A nanobody against a BrnT family toxin

The nanobody covers a patch where a short helix of the target runs into a strand, presenting both acidic and hydrophobic side chains. The target is a BrnT family toxin from the Rhizobium/Agrobacterium group. All structures here are modeled, so every effect on binding is a prediction, not a measurement.

Target sequence: MKITFDETKRAKTLRERQLDMAHLTIDFFEHATVFEARDDRFMAIGEFDGLAVTVIFKFLGTEAISVISFRRASRKERTWI

Starting nanobody: QVQLVESGGGLVQAGGSLRLACIASGRTVVLKTMAWFRQAPGKEREFVAAIRLISGTTYYGESVKGRFTISRDNAKNTVYLQMNRLKPEDTAVYFCAATYNSGGDVSDPDDYSFWGQGTQVTVSS

The two are predicted to dock like this:
């Protein structure tokens, strides 16, 4: 299983939020609480480097995960960790 | 809570194939692992196969490796068991199992919180 992302989106997220999509691992997703969302997207809420975070993603077949959004979890979202 | 419904069982000749499906319904939180176990009359429940739903990592019992394939469709909350080159000793009730836990021993039935009703697979010679 590989993790992919848009490189422009990665650079913006790192600049503005100090979160790097390239550091996400399969282990993060395995331990996160995962919800279904619209358009075959999913939302993972979990811990990353000691931070509560939320990742929006989709599956690309059976081979990869595409990260769409990576941000700090809201107060409501943190209750799932 | 979570309900698991199996389908696809039936009678098949040795050397044949069947495809089982297990559909999960209930809570919107995604399950972490789903598995197939089987039990023949007078025997203990036997681990068949498991899949980690996020990573897609698969595990197989020794007696089915190379013949059975487990797969998932997360959009449909469904797990499949493709059973090829079936033998009479594959005759059993096949149970779907699931858990929210992301650790543990996938081959241990005690690690699974949810179970289906089972579907009969009969392989004739």
């Amino acid at each position: 299983m590989k993790i992919t992302f848009d490189e422009t989106k990665r650079a913006k997220t790192l600049r503005e939020r100090q979160l790097d999509m390239a550091h996400l691992t399969i282990d993060f997703f395995e331990h996160a609480t995962v919800f279904e969302a619209r358009d075959d997207r999913f939302m993972a809420i979990g811990e990353f480097d000691g931070l509560a975070v939320t990742v929006i993603f989709k599956f690309l077949g059976t081979e990869a995960i595409s990260v769409i959004s990576f941000r700090r979890a809201s107060r409501k979202e943190r209750t799932w960790i | 809570q979570v309900q698991l419904v199996e389908s696809g069982g039936g009678l098949v000749q040795a050397g044949g194939s069947l495809r089982l499906a297990c559909i999960a319904s209930g809570r919107t939180v995604v399950l972490k692992t789903m598995a197939w176990f089987r039990q023949a009359p007078g025997k203990e429940r036997e681990f068949v196969a498991a899949i980690r739903l996020i990573s897609g990592t698969t595990y197989y019992g020794e007696s089915v490796k190379g013949r059975f394939t487990i797969s998932r469709d997360n959009a449909k909350n469904t797990v499949y068991l493709q059973m090829n080159r079936l033998k009479p000793e594959d005759t059993a009730v096949y149970f779907c199992a699931a858990t929210y836990n992301s650790g543990g021993d996938v081959s241990d039935p005690d690690d699974y919180s949810f179970w289906g009703q089972g579907t009969q697979v009969t392989v004739s010679s």

Numbering is sequential along each chain, not by an antibody scheme. Each step mutates the best design so far and is compared with it. Mutated residues are always the binder's, and the residues they touch are the target's.

What does V30L/S102P do? In CDR1, Val30 forms a backbone hydrogen bond with target Val34 and packs against Val34 and Phe42. In CDR3, Ser102 grazes Glu30 and His31.

Result: The pair outperforms the start in silico and is kept. Leu30 retains the Val34 contacts but not Phe42, while Pro102 rests against His31. That new packing may help, though neither mutation is tested alone.

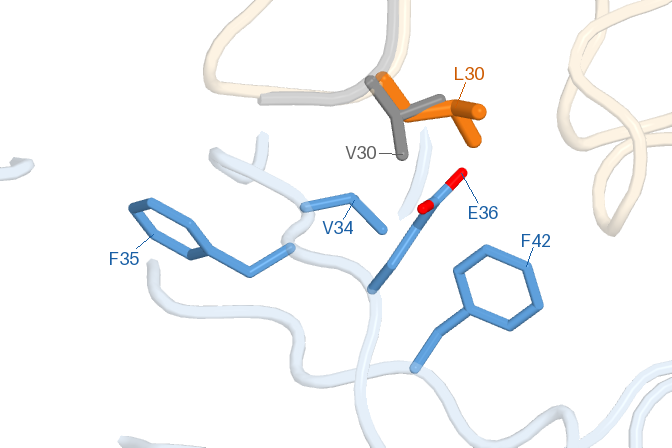
V30L near Val34 and Phe42, with the old side chain gray, the new one orange and target residues blue. Throughout, dashed lines are the polar contacts of just the one model drawn; the text follows the consensus of the predictions, so the two can differ.

What about I54L/S55R in CDR2? Ile54 lies against target Phe29, and Ser55 hydrogen-bonds to Glu30.

Result: This variant underperforms badly in silico. The pose shifts, with Leu54 against Glu30 and Arg55 bonded to His31. Losing both original anchors probably costs more than these contacts return.

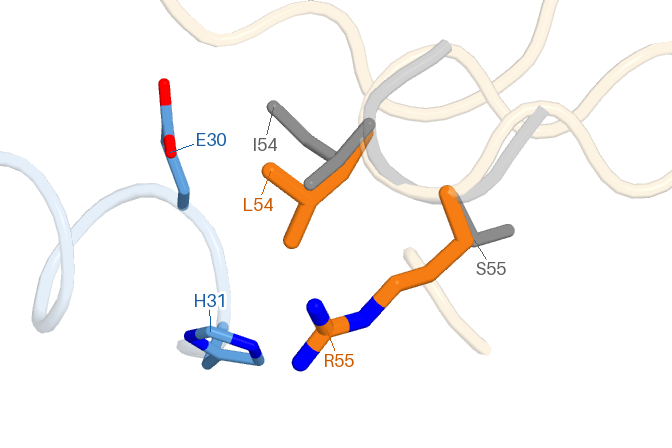
I54L/S55R near Glu30 and His31, with the old binder laid onto the new pose.

How does L30S/G56F fare? Leu30 holds target Val34, while Gly56 in CDR2 brushes Met1.

Result: In silico it underperforms by a wide margin, and no reliable pose emerges. Serine may remove needed hydrophobic surface, or phenylalanine may crowd CDR2.

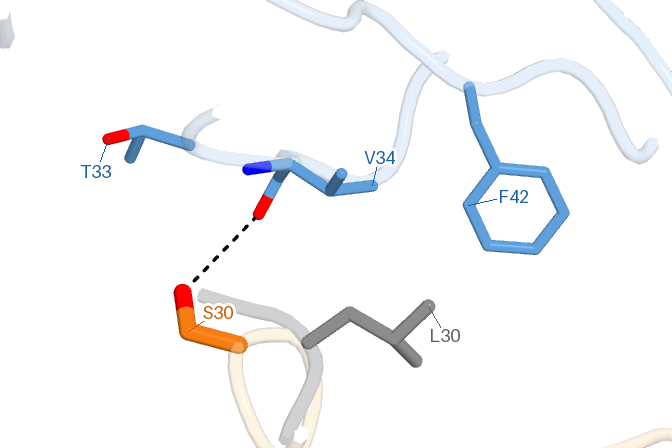
L30S beside Thr33, Val34 and Phe42.

What follows from I54L/P102F? Ile54 contacts target Phe29, and Pro102 contacts His31.

Result: The design underperforms in silico. Leu54 touches Met1, Phe29 and Glu30, and Phe102 touches Glu30 and His31. However, the pose moves and Leu30 loses its backbone bond to Val34, a plausible cause.

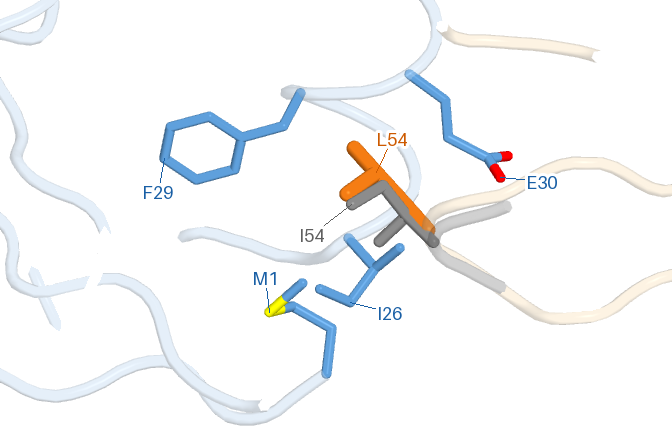
I54L near Met1, Phe29 and Glu30, with the old binder laid onto the new pose.

And K32G/I54L? Lys32 in CDR1 lies against target Glu30 and hydrogen-bonds to the backbone of Phe29, Glu30 and Ala32. Ile54 touches Phe29.

Result: It underperforms in silico, in a different pose. Gly32 makes no lasting contact, while Leu54 meets Met1, Phe29 and Glu30. Lysine's charge probably suits the carbonyls exposed at the helix end. Leu54 is also suspect, since every variant carrying it moves.

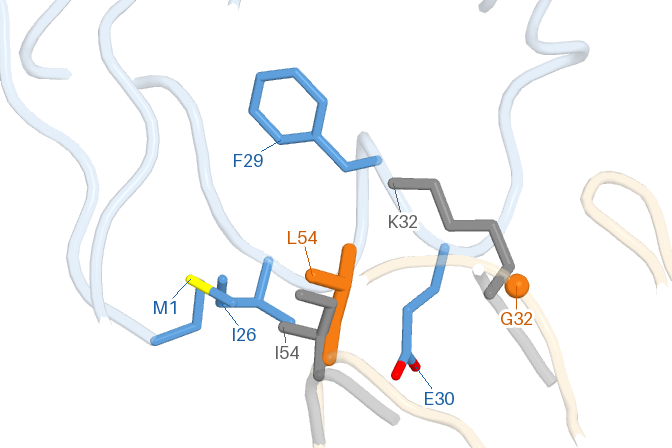
K32G/I54L near Phe29 and Glu30, with the old binder laid onto the new pose.

What happens with I54F/G56V? Ile54 sits on target Phe29, and Gly56 skims Met1.

Result: The variant underperforms severely in silico and finds no dependable pose. Both replacements of Gly56 have this effect, hinting that the loop needs glycine, though each comes with another mutation.

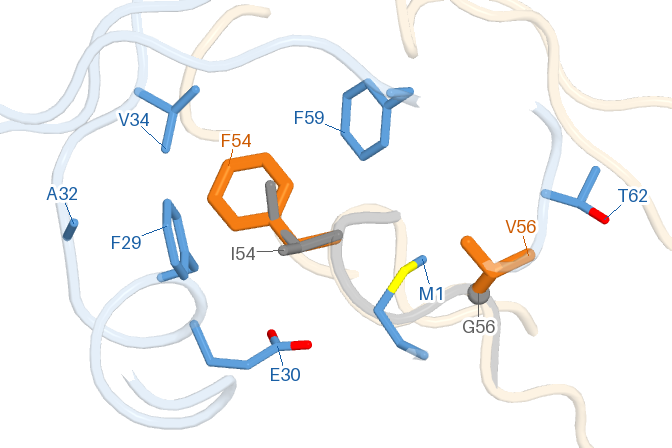
I54F/G56V near Met1 and Phe29, with the variant laid onto the earlier pose.

What does R27Y/L53I change? Arg27 in CDR1 forms a salt bridge with target Glu36, and Leu53 in CDR2 grazes Phe59.

Result: The two designs are about level in silico, so the earlier one stays. Tyr27 and Ile53 only brush those same partners, suggesting the salt bridge is dispensable.

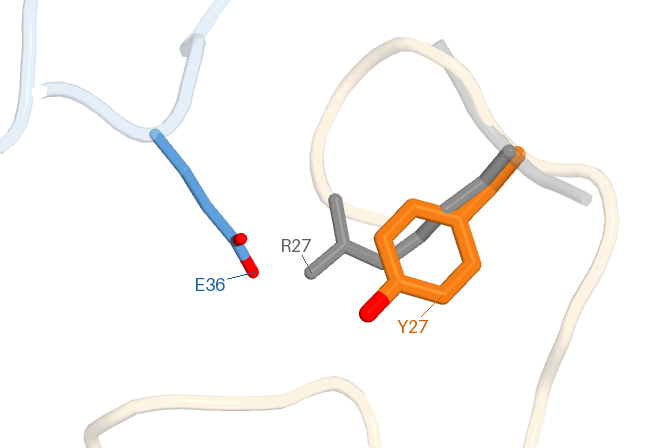
R27Y beside Glu36.

How about L31P/D111S? Neither Leu31 in CDR1 nor Asp111 in CDR3 steadily touches the target.

Result: This pair strongly outperforms the best design so far in silico and replaces it. The new residues make no steady contact either. Elsewhere, binder Thr28 gains a backbone bond with target Glu36, Ile54 reaches Val34 and Ala75 reaches Asp40, while Arg27 loses its salt bridge. Proline may shape CDR1 to fit the strand, but Ser111 could also contribute.

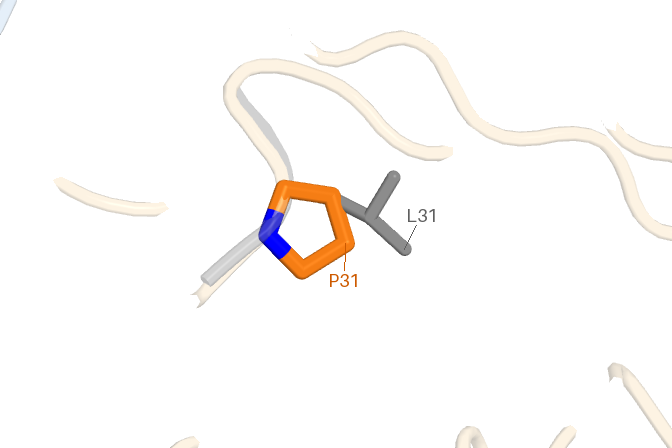
L31P, with no target residue close enough to be drawn.

What comes of G103Y/D108S? Gly103 and Asp108, both in CDR3, lack steady target contacts.

Result: Performance in silico is essentially unchanged, and the pair is dropped. Tyr103 packs against and hydrogen-bonds to His31 without evident benefit, while Ser108 stays off the interface.

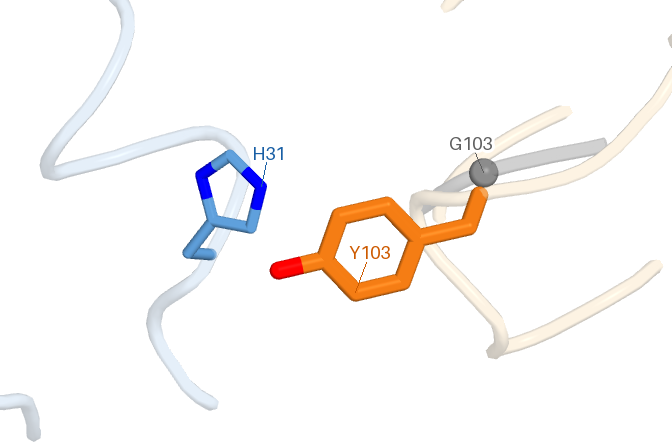
G103Y beside His31.

What is the effect of L30V/K32Y? Leu30 holds target Val34, and Lys32 bonds to the backbone of Phe29, Glu30 and Ala32.

Result: It falls far behind, underperforming in silico. Val30 keeps Val34 and touches Phe42. Tyr32 packs against Glu30 and His31 and bonds to the backbone of His31 and Ala32. Because the starting design already uses Val30, the lost lysine seems the likelier cause.

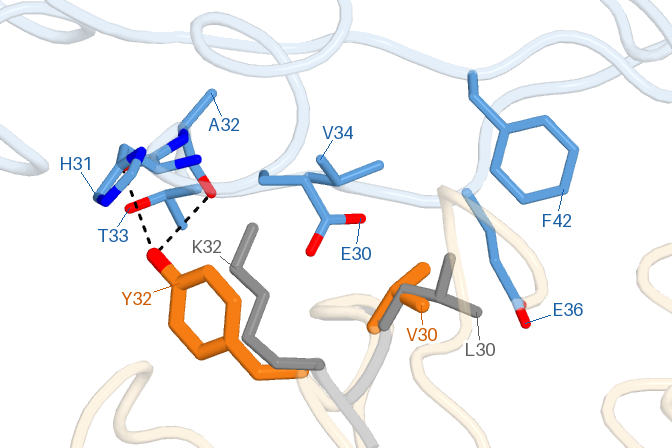
L30V/K32Y near Glu30, His31, Ala32 and Val34.

How does K32R/R52S compare? Lys32 makes its backbone bonds around the target's helix end, and Arg52 in CDR2 grazes Glu30.

Result: The variant underperforms heavily in silico. Arg32 bonds only to the Glu30 backbone, Ser52 hydrogen-bonds to Glu30, and Pro102 leaves His31. Arginine's flat, broad tip may fit less well than lysine's, and position 52 also loses its charge.

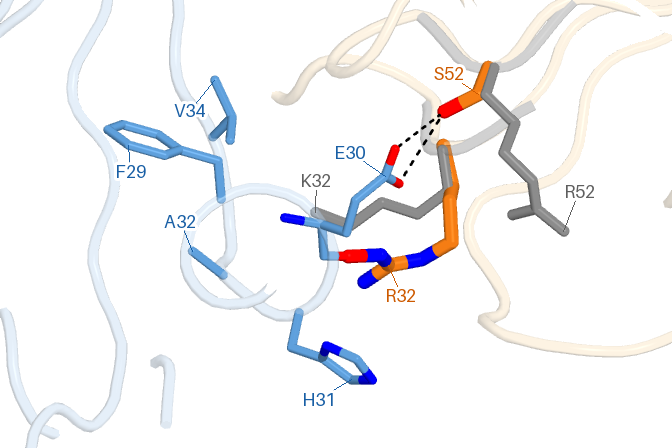
K32R/R52S near Phe29, Glu30 and Ala32.

What about G103D/D108S? Neither Gly103 nor Asp108 holds a steady target contact.

Result: The design outperforms in silico and becomes the best design so far. Asp103 brushes His31, and Ser108 has no steady partner. D108S brings no gain alongside Tyr103, which points to Asp103, although so light a contact explains little.

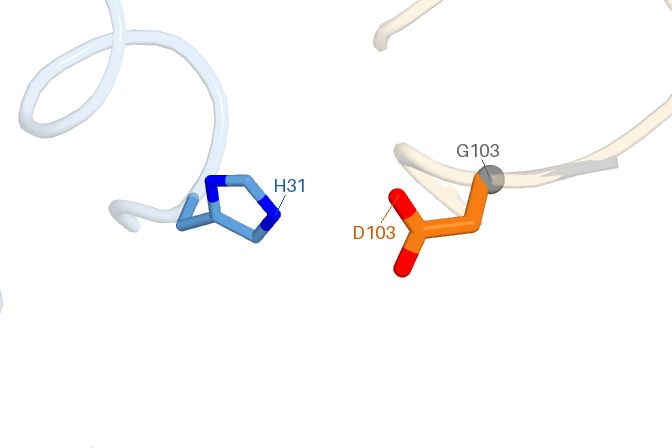
G103D beside His31.

What does R52S/S55G do? Arg52 skims target Glu30, and Ser55 hydrogen-bonds to it.

Result: In silico, the pair underperforms. Ser52 and the Gly55 backbone both bond to Glu30, while binder Ala75 leaves Asp40. Neutral hydrogen bonds may not make up for a positive charge near this glutamate.

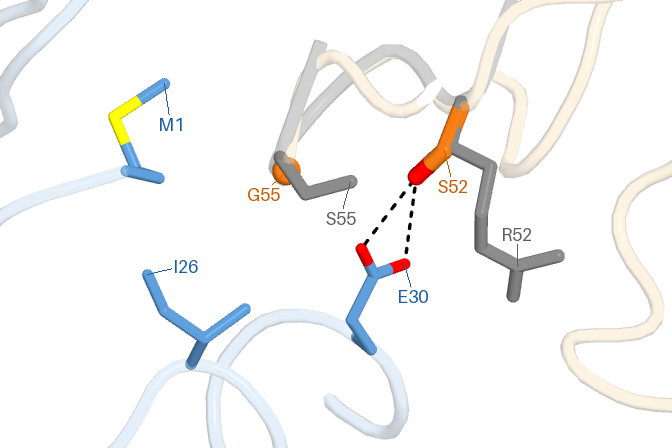
R52S/S55G near Ile26 and Glu30.

And V29L/L30F in CDR1? Val29 lies against target Thr33 and Phe35. Leu30 has its backbone bond to Val34 and now packs against both Val34 and Phe42.

Result: It roughly ties in silico and is not kept. Leu29 retains only Phe35, while Phe30 preserves the leucine's contacts and adds Glu36. The strand appears to tolerate larger hydrophobic residues without rewarding them.

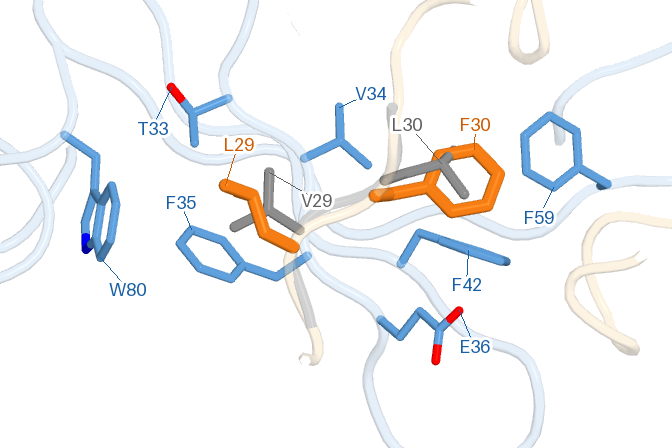
V29L/L30F near Val34, Phe35, Glu36 and Phe42.

What happens with I54W/S55V? Ile54 touches target Phe29 and Val34, and Ser55 bonds to Glu30.

Result: The variant underperforms in silico. Trp54 spreads over Met1, Ile26, Phe29, Glu30, Phe57 and Ile65, but Val55 merely brushes Ile26 and Glu30. The wider packing apparently fails to offset losing the Val34 contact and the serine's bond.

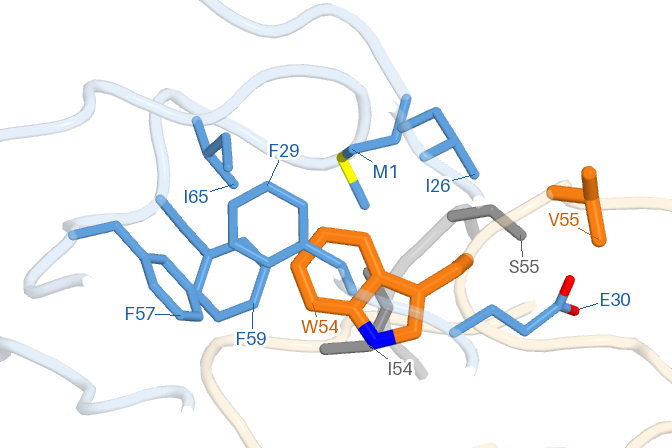
I54W/S55V near Ile26, Phe29, Glu30 and Phe57.

How does V29T/P102D fare? Val29 rests on target Thr33 and Phe35, and Pro102 on His31.

Result: This pair underperforms in silico. Thr29 keeps only Phe35, Asp102 grazes Glu30 and His31, and binder Lys32 loses its Phe29 bond and Glu30 packing. Both mutations make a nonpolar contact polar, and Glu30 may repel the aspartate.

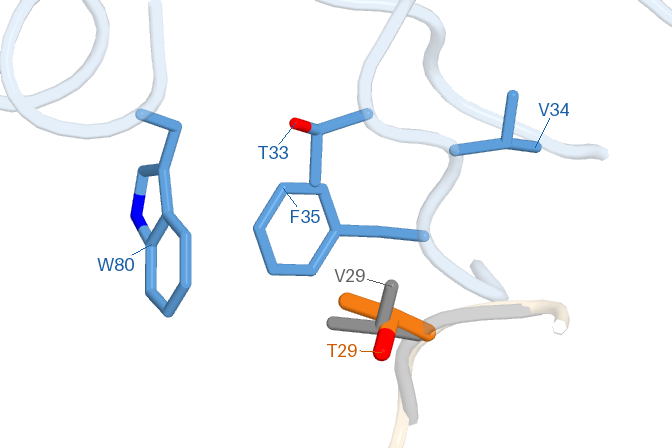
V29T near Thr33 and Phe35.

What follows from S55H/P102K? Ser55 bonds to target Glu30, and Pro102 leans on His31.

Result: In silico it underperforms the best design so far. His55 packs against Ile26 and Glu30, with a backbone bond to the latter, and Lys102 keeps His31. Binder Lys32 again loses its Phe29 bond and Glu30 packing, perhaps because proline helps hold the neighboring loops in place.

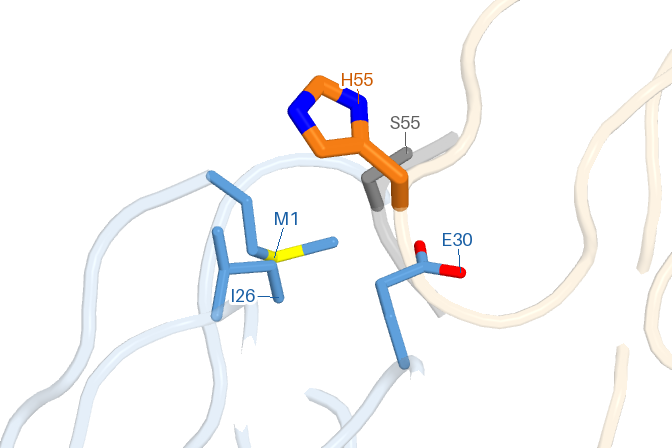
S55H near Ile26 and Glu30.

What does R52H/D103Q change? Arg52 lightly touches target Glu30, and Asp103 lightly touches His31.

Result: The design underperforms sharply in silico. His52 still grazes Glu30, Gln103 has no steady contact, and Pro102 leaves His31. Both mutations largely remove a charge, which may matter more than these faint contacts suggest.

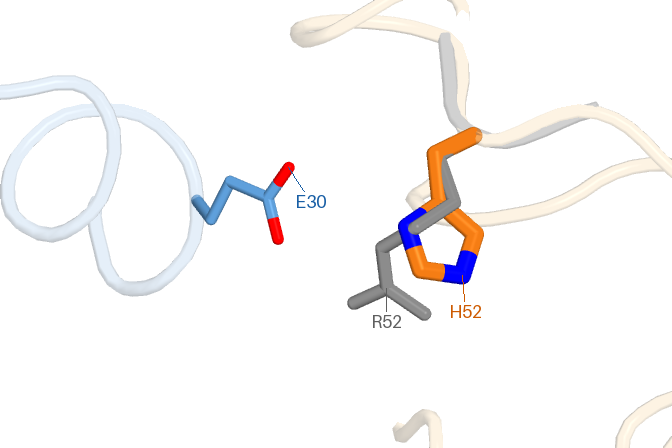
R52H beside Glu30.

How about L30I/R52K? Leu30 contacts target Val34 and Phe42, while Arg52 brushes Glu30.

Result: It is on a par in silico and is not adopted. Ile30 and Lys52 reproduce those contacts, consistent with a need for hydrophobic bulk at 30 and positive charge at 52.

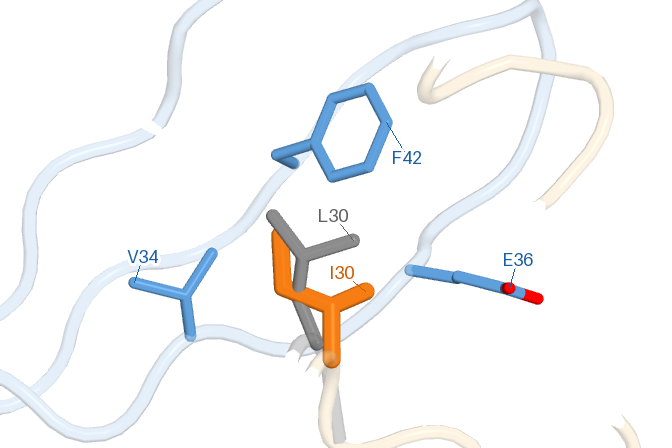
L30I near Val34, Glu36 and Phe42.

The best design overall carries V30L/L31P/S102P/G103D/D108S/D111S. It far outperforms the start in silico, with a confidently predicted interface.

Final nanobody: QVQLVESGGGLVQAGGSLRLACIASGRTVLPKTMAWFRQAPGKEREFVAAIRLISGTTYYGESVKGRFTISRDNAKNTVYLQMNRLKPEDTAVYFCAATYNPDGDVSSPDSYSFWGQGTQVTVSS

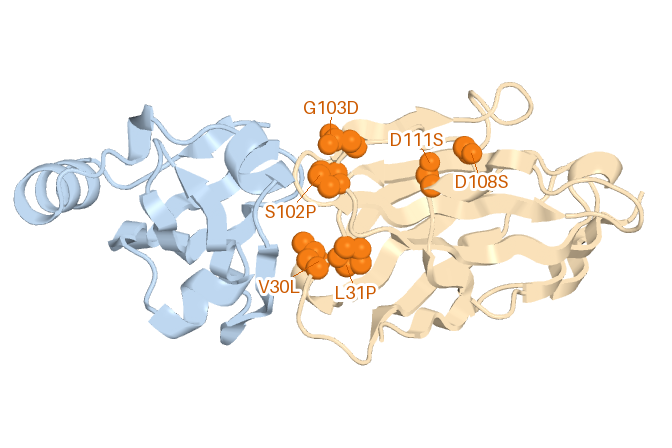
The whole final complex, with the target pale blue, the binder pale orange and the mutated side chains as orange spheres.

What does this target want from a binder? The predictions favor a CDR1 that pairs with the target's strand, backbone to backbone, through binder Thr28 with Glu36 and position 30 with Val34. They favor hydrophobic side chains at 29 and 30, against target Thr33, Phe35, Val34 and Phe42. Pro31 and Ser111 are worth keeping together, though neither steadily touches the target.

Around the target's helix, the models prefer binder Lys32 for the backbone carbonyls, Ile54 for Phe29 and Val34, Ser55 and a positive residue at 52 for Glu30, and Pro102 with Asp103 near His31. Framework Asn74, Ala75 and Asn77 complete the modeled interface.

The predictions argue against replacing Lys32, Ile54 or Gly56, adding bulk at 55, or neutralizing 52, although all these lessons come from paired mutations. Extra contacts alone do not reliably improve predicted binding.